Redesigning a minibinder against TusB/DsrH

The target was the sulfur relay protein TusB/DsrH from Pasteurellaceae.

Target sequence: MLYTLSKAQYDKQELTTLLAQLQPTDALLLWQDGVLQAVKNPQLFTNRENVVALAQDLQARNLTTTVKTISLEQAVKLTEAFYPQMSL

Starting binder sequence: SNLAELRRKAREAVRVFREYVEENPTGEAKEKLRTAERQLRRGYYDFALEYAAYLLREFAGIDYYYFNQ

A model of the two together, with the target as the first chain:
């Protein structure tokens, strides 16, 4: 499954629960305003191979992160490798 | 609803890129259009919209501002 975070605000307990249930066959994408989570809660997302942030959305918001970043072309490939998609 | 508006915006952005590809039919542009259309058919309207805007910038040099439509 591909999970996406697109909103600026999330309940931290909800994020913790999502991250605890991620399987190796799942992926989590932070994109749009969701890239703020990589800055607000960096310890939740860092050092996870299946958690990525969209570089262009970080750049558009002048943000930096230790979370792995991907291009939009890589994000489209992610939607083909991990399905169905669930937007949170 | 927000979903109906997102679907409409995604369809419009992909259609604008389709028009570009019809005038500039390279193999790469056609492949990228097929990919954008597949995202749209799968109901990934937010991805289809963002990807079409990216493609218009990359291929046509157009800044597509879908919030200003």
């Amino acid at each position: 499954m591909l999970y996406t975070l697109s909103k600026a605000q999330y309940d931290k307990q909800e994020l913790t629960t999502l991250l605890a249930q991620l399987q190796p066959t799942d992926a989590l994408l932070l994109w749009q305003d969701g890239v703020l989570q990589a800055v607000k809660n960096p310890q939740l997302f860092t050092n996870r191979e299946n958690v990525v942030a969209l570089a262009q959305d970080l750049q558009a918001r002048n943000l930096t992160t230790t979370v792995k970043t991907i291009s939009l072309e890589q994000a489209v490939k992610l939607t083909e490798a991990f399905y169905p998609q669930m937007s949170l | 609803s927000n979903l109906a508006e997102l679907r409409r915006k995604a369809r419009e952005a992909v259609r604008v890129f389709r028009e570009y590809v019809e005038e500039n039919p390279t193999g790469e542009a056609k492949e990228k259009l097929r990919t954008a259309e597949r995202q749209l058919r799968r109901g990934y309207y937010d991805f289809a919209l963002e990807y079409a805007a990216y493609l218009l910038r990359e291929f046509a040099g157009i800044d597509y501002y879908y919030f200003n439509q």

However plausible they seem, the structures and binding effects described here were computed, not measured.

In round 1, R42->K/Y51->W was expected to hurt binding relative to the starting design, which remained the template, the best design so far. Tryptophan kept the tyrosine's contacts with target L72, E73 and V76 but lost its hydrogen bond to E73. That loss may have mattered more than the change at binder position 42, where either side chain only grazed the target.

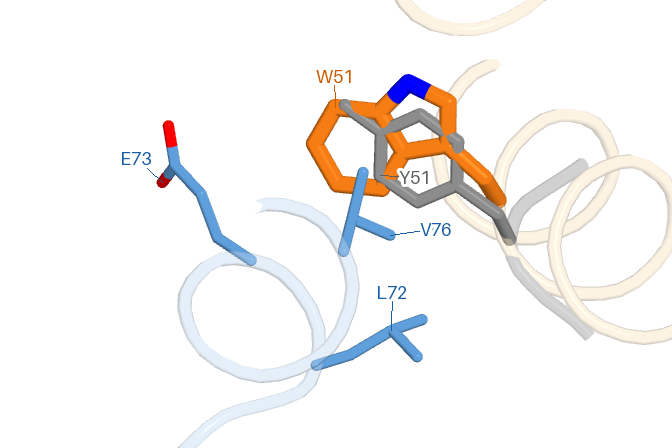
Y51->W is shown with the old side chain in gray, the new one in orange, and target L72, E73 and V76 in blue. Throughout, dashed lines are the polar contacts of just the one model drawn; a bond that most other predictions lack is treated as absent in the text.

Round 2 tried R38->I/Y44->L, a pair expected to hurt. Leucine in the binder's loop still lay against target T79 and Q85, but isoleucine in helix 2 could not replace the salt bridge from R38 to target E80. The missing charge pair was a plausible cost.

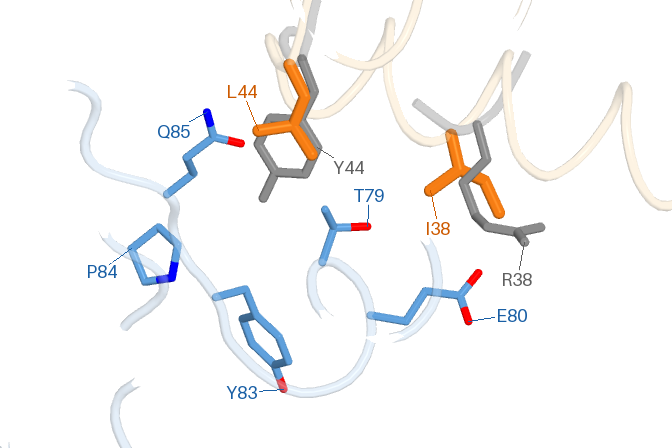
Y44->L and R38->I appear with target T79, E80, Y83, P84 and Q85.

K32->E/Q39->S, in round 3, was expected to hurt badly. The binder could no longer be placed reliably on the target. In the template, these helix 2 positions supplied a salt bridge to target E73 and a hydrogen bond to target T79. Glutamate probably repelled the first partner, and serine may have been too short for the second.

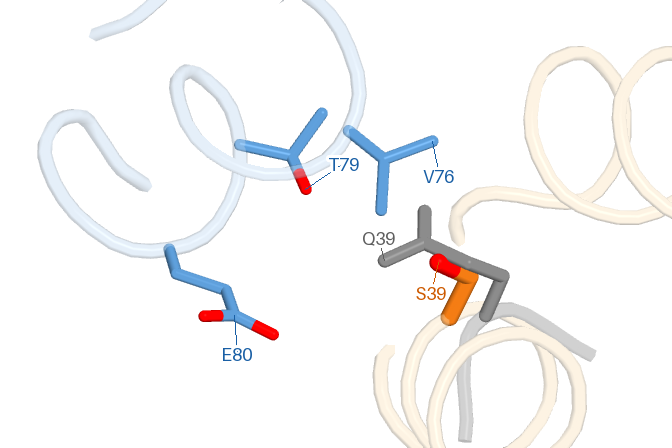
Q39->S is drawn beside target V76, T79 and E80.

Round 4 combined Q39->Y/E50->R, and this was expected to hurt. In helix 3, arginine replaced a glutamate close to the like charge of target D57 and formed a salt bridge with that residue, giving up a hydrogen bond to target Q56. Tyrosine kept the bond to target T79 and touched V76, but binder Y44 lost contact with T79, and binder Y51 with target E73. Those losses may have outweighed the new bridge.

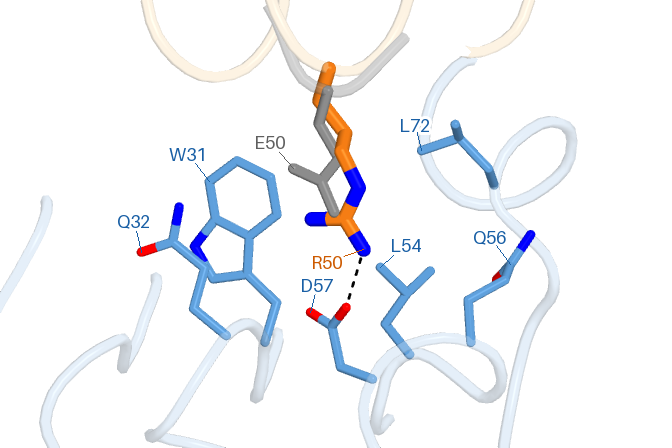
E50->R is shown among target W31, Q56, D57 and L72.

The changes in round 5, R42->H/F47->P, were expected to hurt severely, and no dependable complex emerged. Binder F47 had nestled among target L29, W31, A75, T79 and Q85. Proline removed that aromatic ring and may also have distorted helix 3, making it a likelier culprit than the peripheral histidine.

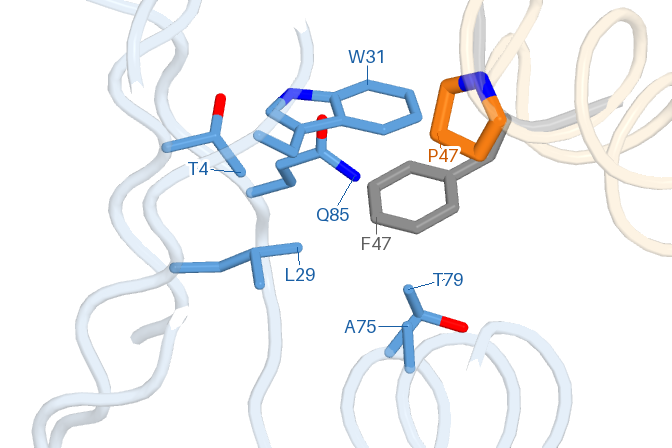
F47->P, laid onto the earlier design's pose, appears with target L29, W31, A75, T79 and Q85.

Round 6 brought D46->L/F47->Y, also expected to hurt greatly. The binding arrangement became uncertain. Tyrosine's hydroxyl may have fitted poorly in the largely nonpolar site around binder F47, although replacing the aspartate beside target W31 could have contributed.

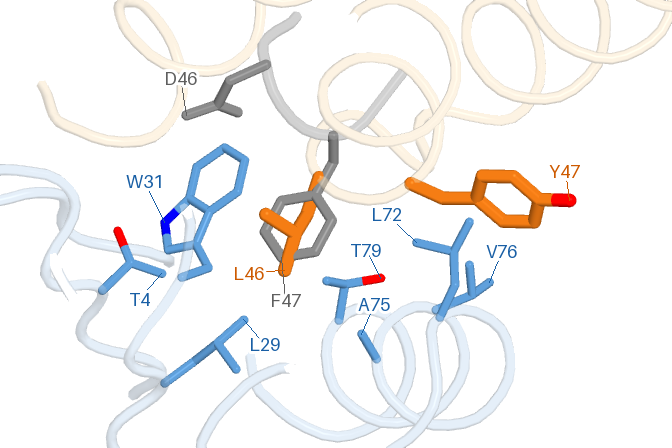
F47->Y and D46->L are drawn with target T4, L29, W31, A75 and T79.

In round 7, K32->E/R38->K was expected to hurt considerably, again leaving no trustworthy placement. Lysine preserved the positive charge facing target E80, though with less reach, whereas glutamate reversed the charge facing target E73. The reversal was shared with round 3, which made it suspect, but it was never tested alone.

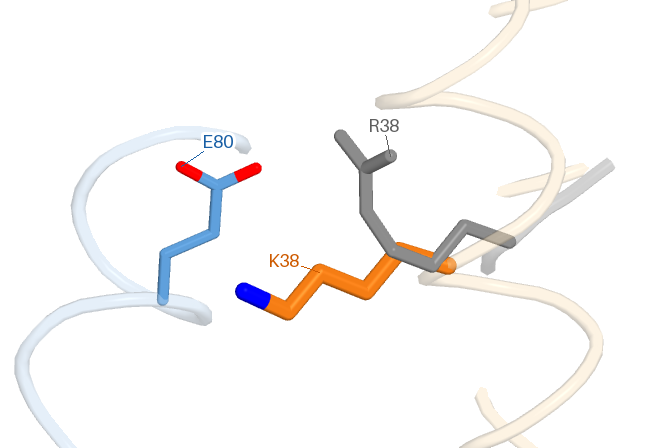
R38->K is shown opposite target E80.

Round 8 introduced Y44->Q/Y51->F, which was expected to help and became the template. Glutamine in the loop traded the ring's contacts for a hydrogen bond to target Q85, and binder D46 also bonded to Q85. Binder R42 now reached target Y83 and the backbone of T79, while binder Q39 lost its bond to T79. Phenylalanine retained the hydrophobic contacts with target L72 and V76. The bond from position 51 to target E73 was thus dispensable here, suggesting that tryptophan's bulk or the accompanying lysine had mattered in round 1.

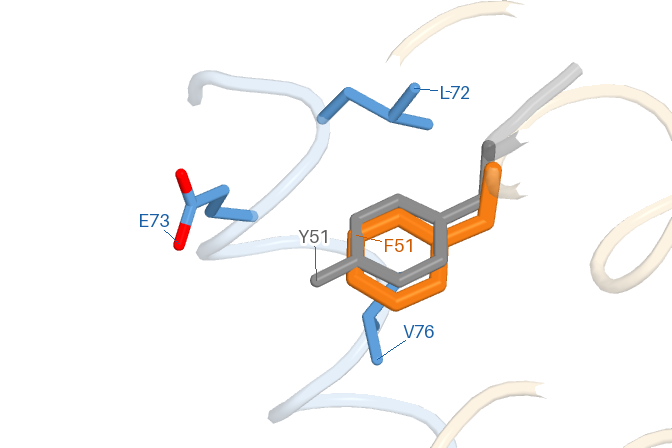
Y51->F appears beside target L72, E73 and V76.

Q39->I/Y54->R followed in round 9 and was expected to hurt substantially. Isoleucine met target V76, while arginine turned toward target Q56 and D57, abandoning the tyrosine's contact and hydrogen bond with E73. Binder F47 also lost touch with target L2 and T4. A new salt bridge to D57 apparently could not make up for the lost aromatic packing.

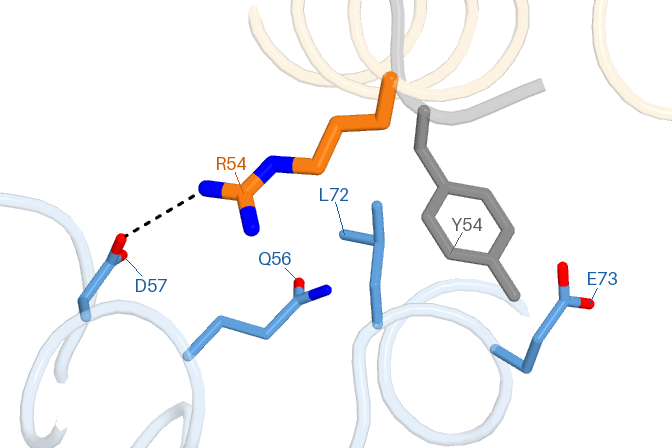
Y54->R is drawn with target Q56, D57, L72 and E73.

Round 10 tested K32->M/Q44->V, a combination expected to hurt sharply. Methionine lay against target L72 and V76, and valine against target Y83 and Q85, but the salt bridge to E73 and the hydrogen bond to Q85 disappeared. The binder shifted, and its D46 let go of target W31 and Q85. The polar pairings may have held it in register.

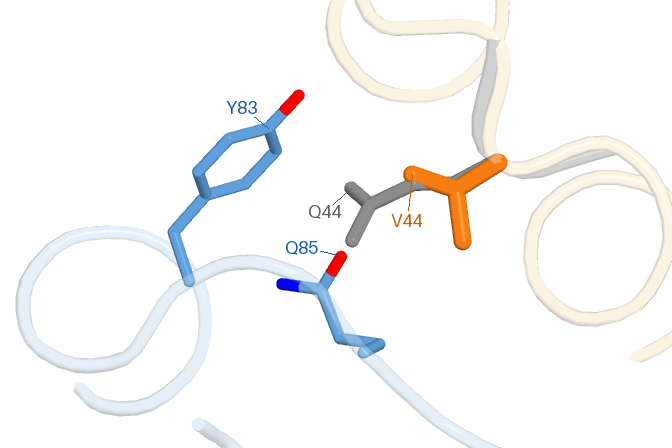
Q44->V is shown near target Y83 and Q85, with the old binder laid onto the new pose.

With Q39->N/Q44->Y, round 11 was expected to hurt binding heavily, and it yielded no convincing complex. Binder Q39 had made little contact, so losing the glutamine bond from position 44 to target Q85 was the more obvious cost. Yet the starting design had accommodated Y44, so the contacts did not fully explain the result.

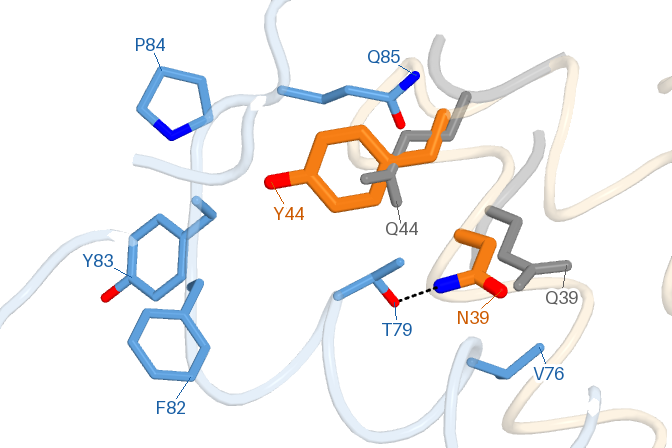
Q44->Y and Q39->N appear with target V76, T79, Y83 and Q85.

Round 12 made four changes, R38->L/D46->A/F47->W/F51->Y, together expected to hurt a great deal. The binder's position was left unresolved. The set removed a salt bridge to target E80 and a hydrogen bond to target Q85 while enlarging two aromatic side chains at the interface, so no single change could be blamed.

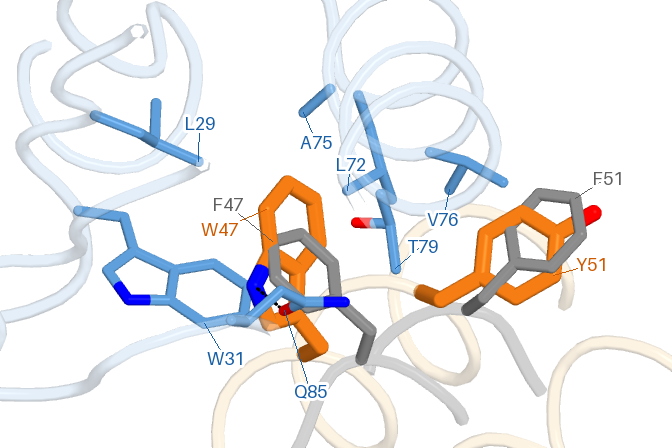
F47->W and F51->Y are drawn among target L29, W31, L72, A75 and V76.

In round 13, A36->L/E50->R was expected to help, and both changes entered the template. Leucine in helix 2 made no lasting target contact. Arginine kept the glutamate's contact with target W31, extended along L72 and formed a salt bridge with D57. Its long chain and positive tip seemed suited to this patch, hinting that Y39 had been the liability in round 4, although the templates differed and L36 may have contributed.

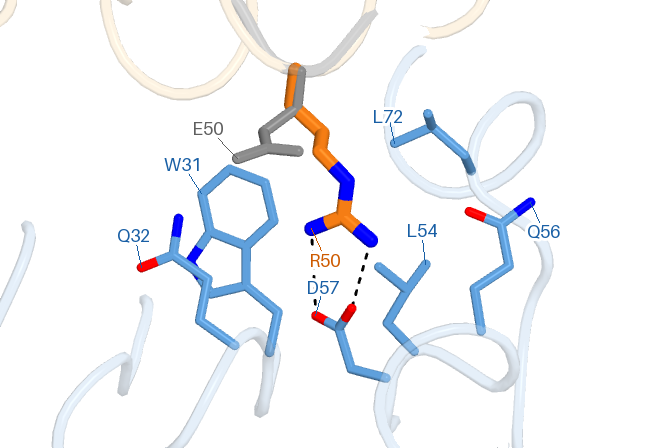
E50->R appears with target W31, Q56, D57 and L72.

L3->E/F59->Y, in round 14, was expected to make little difference, and the template stood. These positions, in binder helices 1 and 3, had no persistent contact with the target before or after.

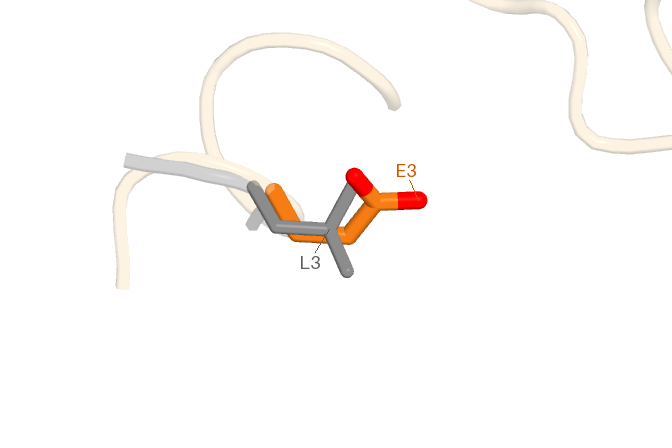
L3->E is shown with no target residue near enough to draw.

Round 15 applied Q44->Y/R50->E, which was expected to hurt markedly. Tyrosine spread across target T79, Y83, P84 and Q85 and bonded to the Q85 backbone. Glutamate kept only target W31, losing L72 and the bridge to D57. A broader loop contact apparently could not offset this, and the tyrosine may itself have been unfavorable.

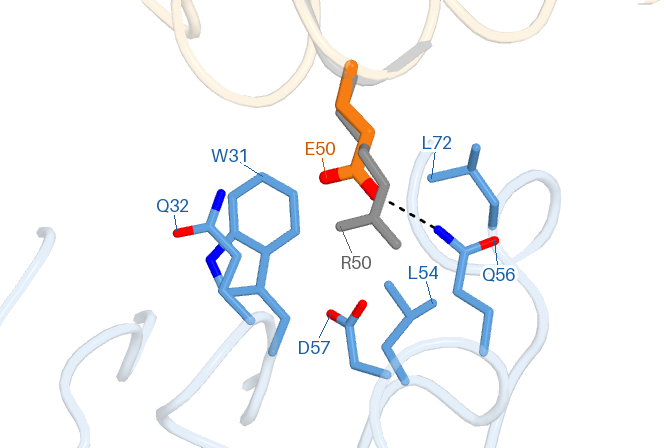
R50->E is drawn beside target W31, Q56, D57 and L72.

The set in round 16, T26->S/A29->L/Q39->L/E58->K, was expected to help and was carried forward. Lysine in helix 3 gave target E73 another salt bridge, and binder L39 settled against target T79, where a nonpolar side chain could suit the threonine's methyl group. Binder Q44 also drew against target Y83 and Q85. Binder S26 and L29 made no steady target contact, though indirect effects could not be excluded.

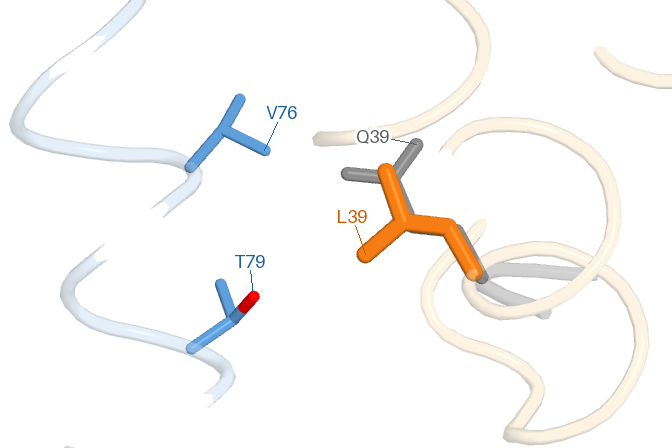
Q39->L is shown with target V76 and T79.

In round 17, R38->T/R42->L was expected to hurt drastically and was not kept. No reliable binding geometry remained. One arginine had paired with target E80, while the other had rested on target Y83 and bonded to the T79 backbone. The shorter, uncharged replacements probably left this end of helix 2 unanchored.

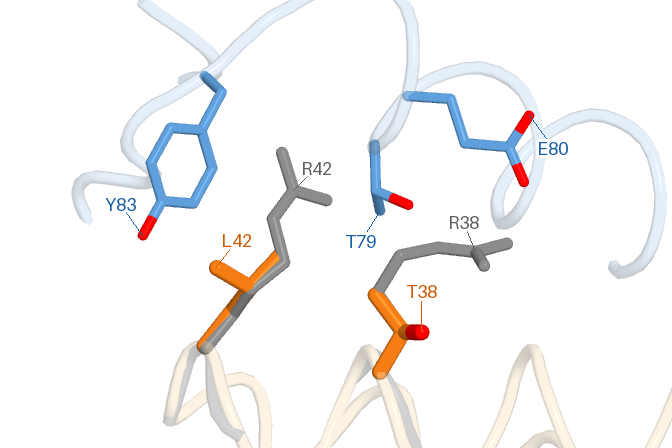
R42->L and R38->T, laid onto the earlier design's pose, appear with target T79, E80 and Y83.

The best design came from round 16 and was predicted to bind far better than the start. It carried T26->S/A29->L/A36->L/Q39->L/Y44->Q/E50->R/Y51->F/E58->K.

Final binder sequence: SNLAELRRKAREAVRVFREYVEENPSGELKEKLRTLERLLRRGQYDFALRFAAYLLRKFAGIDYYYFNQ

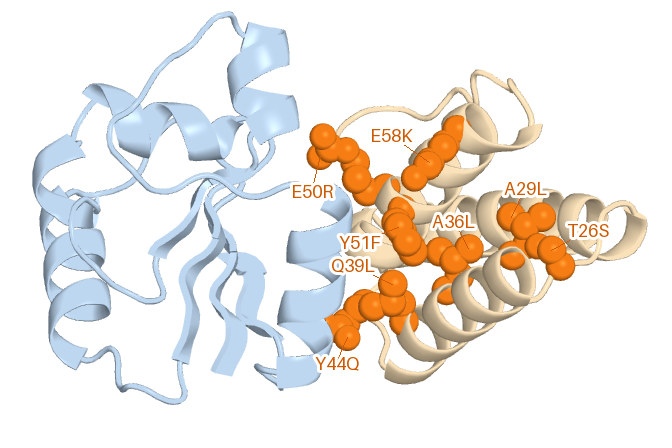
The final complex is shown with the target in pale blue, the binder in pale orange, and side chains that differ from the start as orange spheres.

The predictions favored a binder with an aromatic center on helix 3: F47 in the site around target L29, W31 and A75, F51 against target L72 and V76, and Y54 beside target L72 and E73. Around it they favored positive side chains facing the target's acids, with K32 and K58 at E73, R38 at E80 and R50 at D57. Binder L39 and R42 covered target T79, while polar Q44 and D46 bonded to target Q85. Because changes always came in groups, the cautions were inferences: avoid acids at binder positions 32 and 50, proline or larger rings at 47, loss of the arginines at 38 and 42, and trading the ring at 54 for a salt bridge.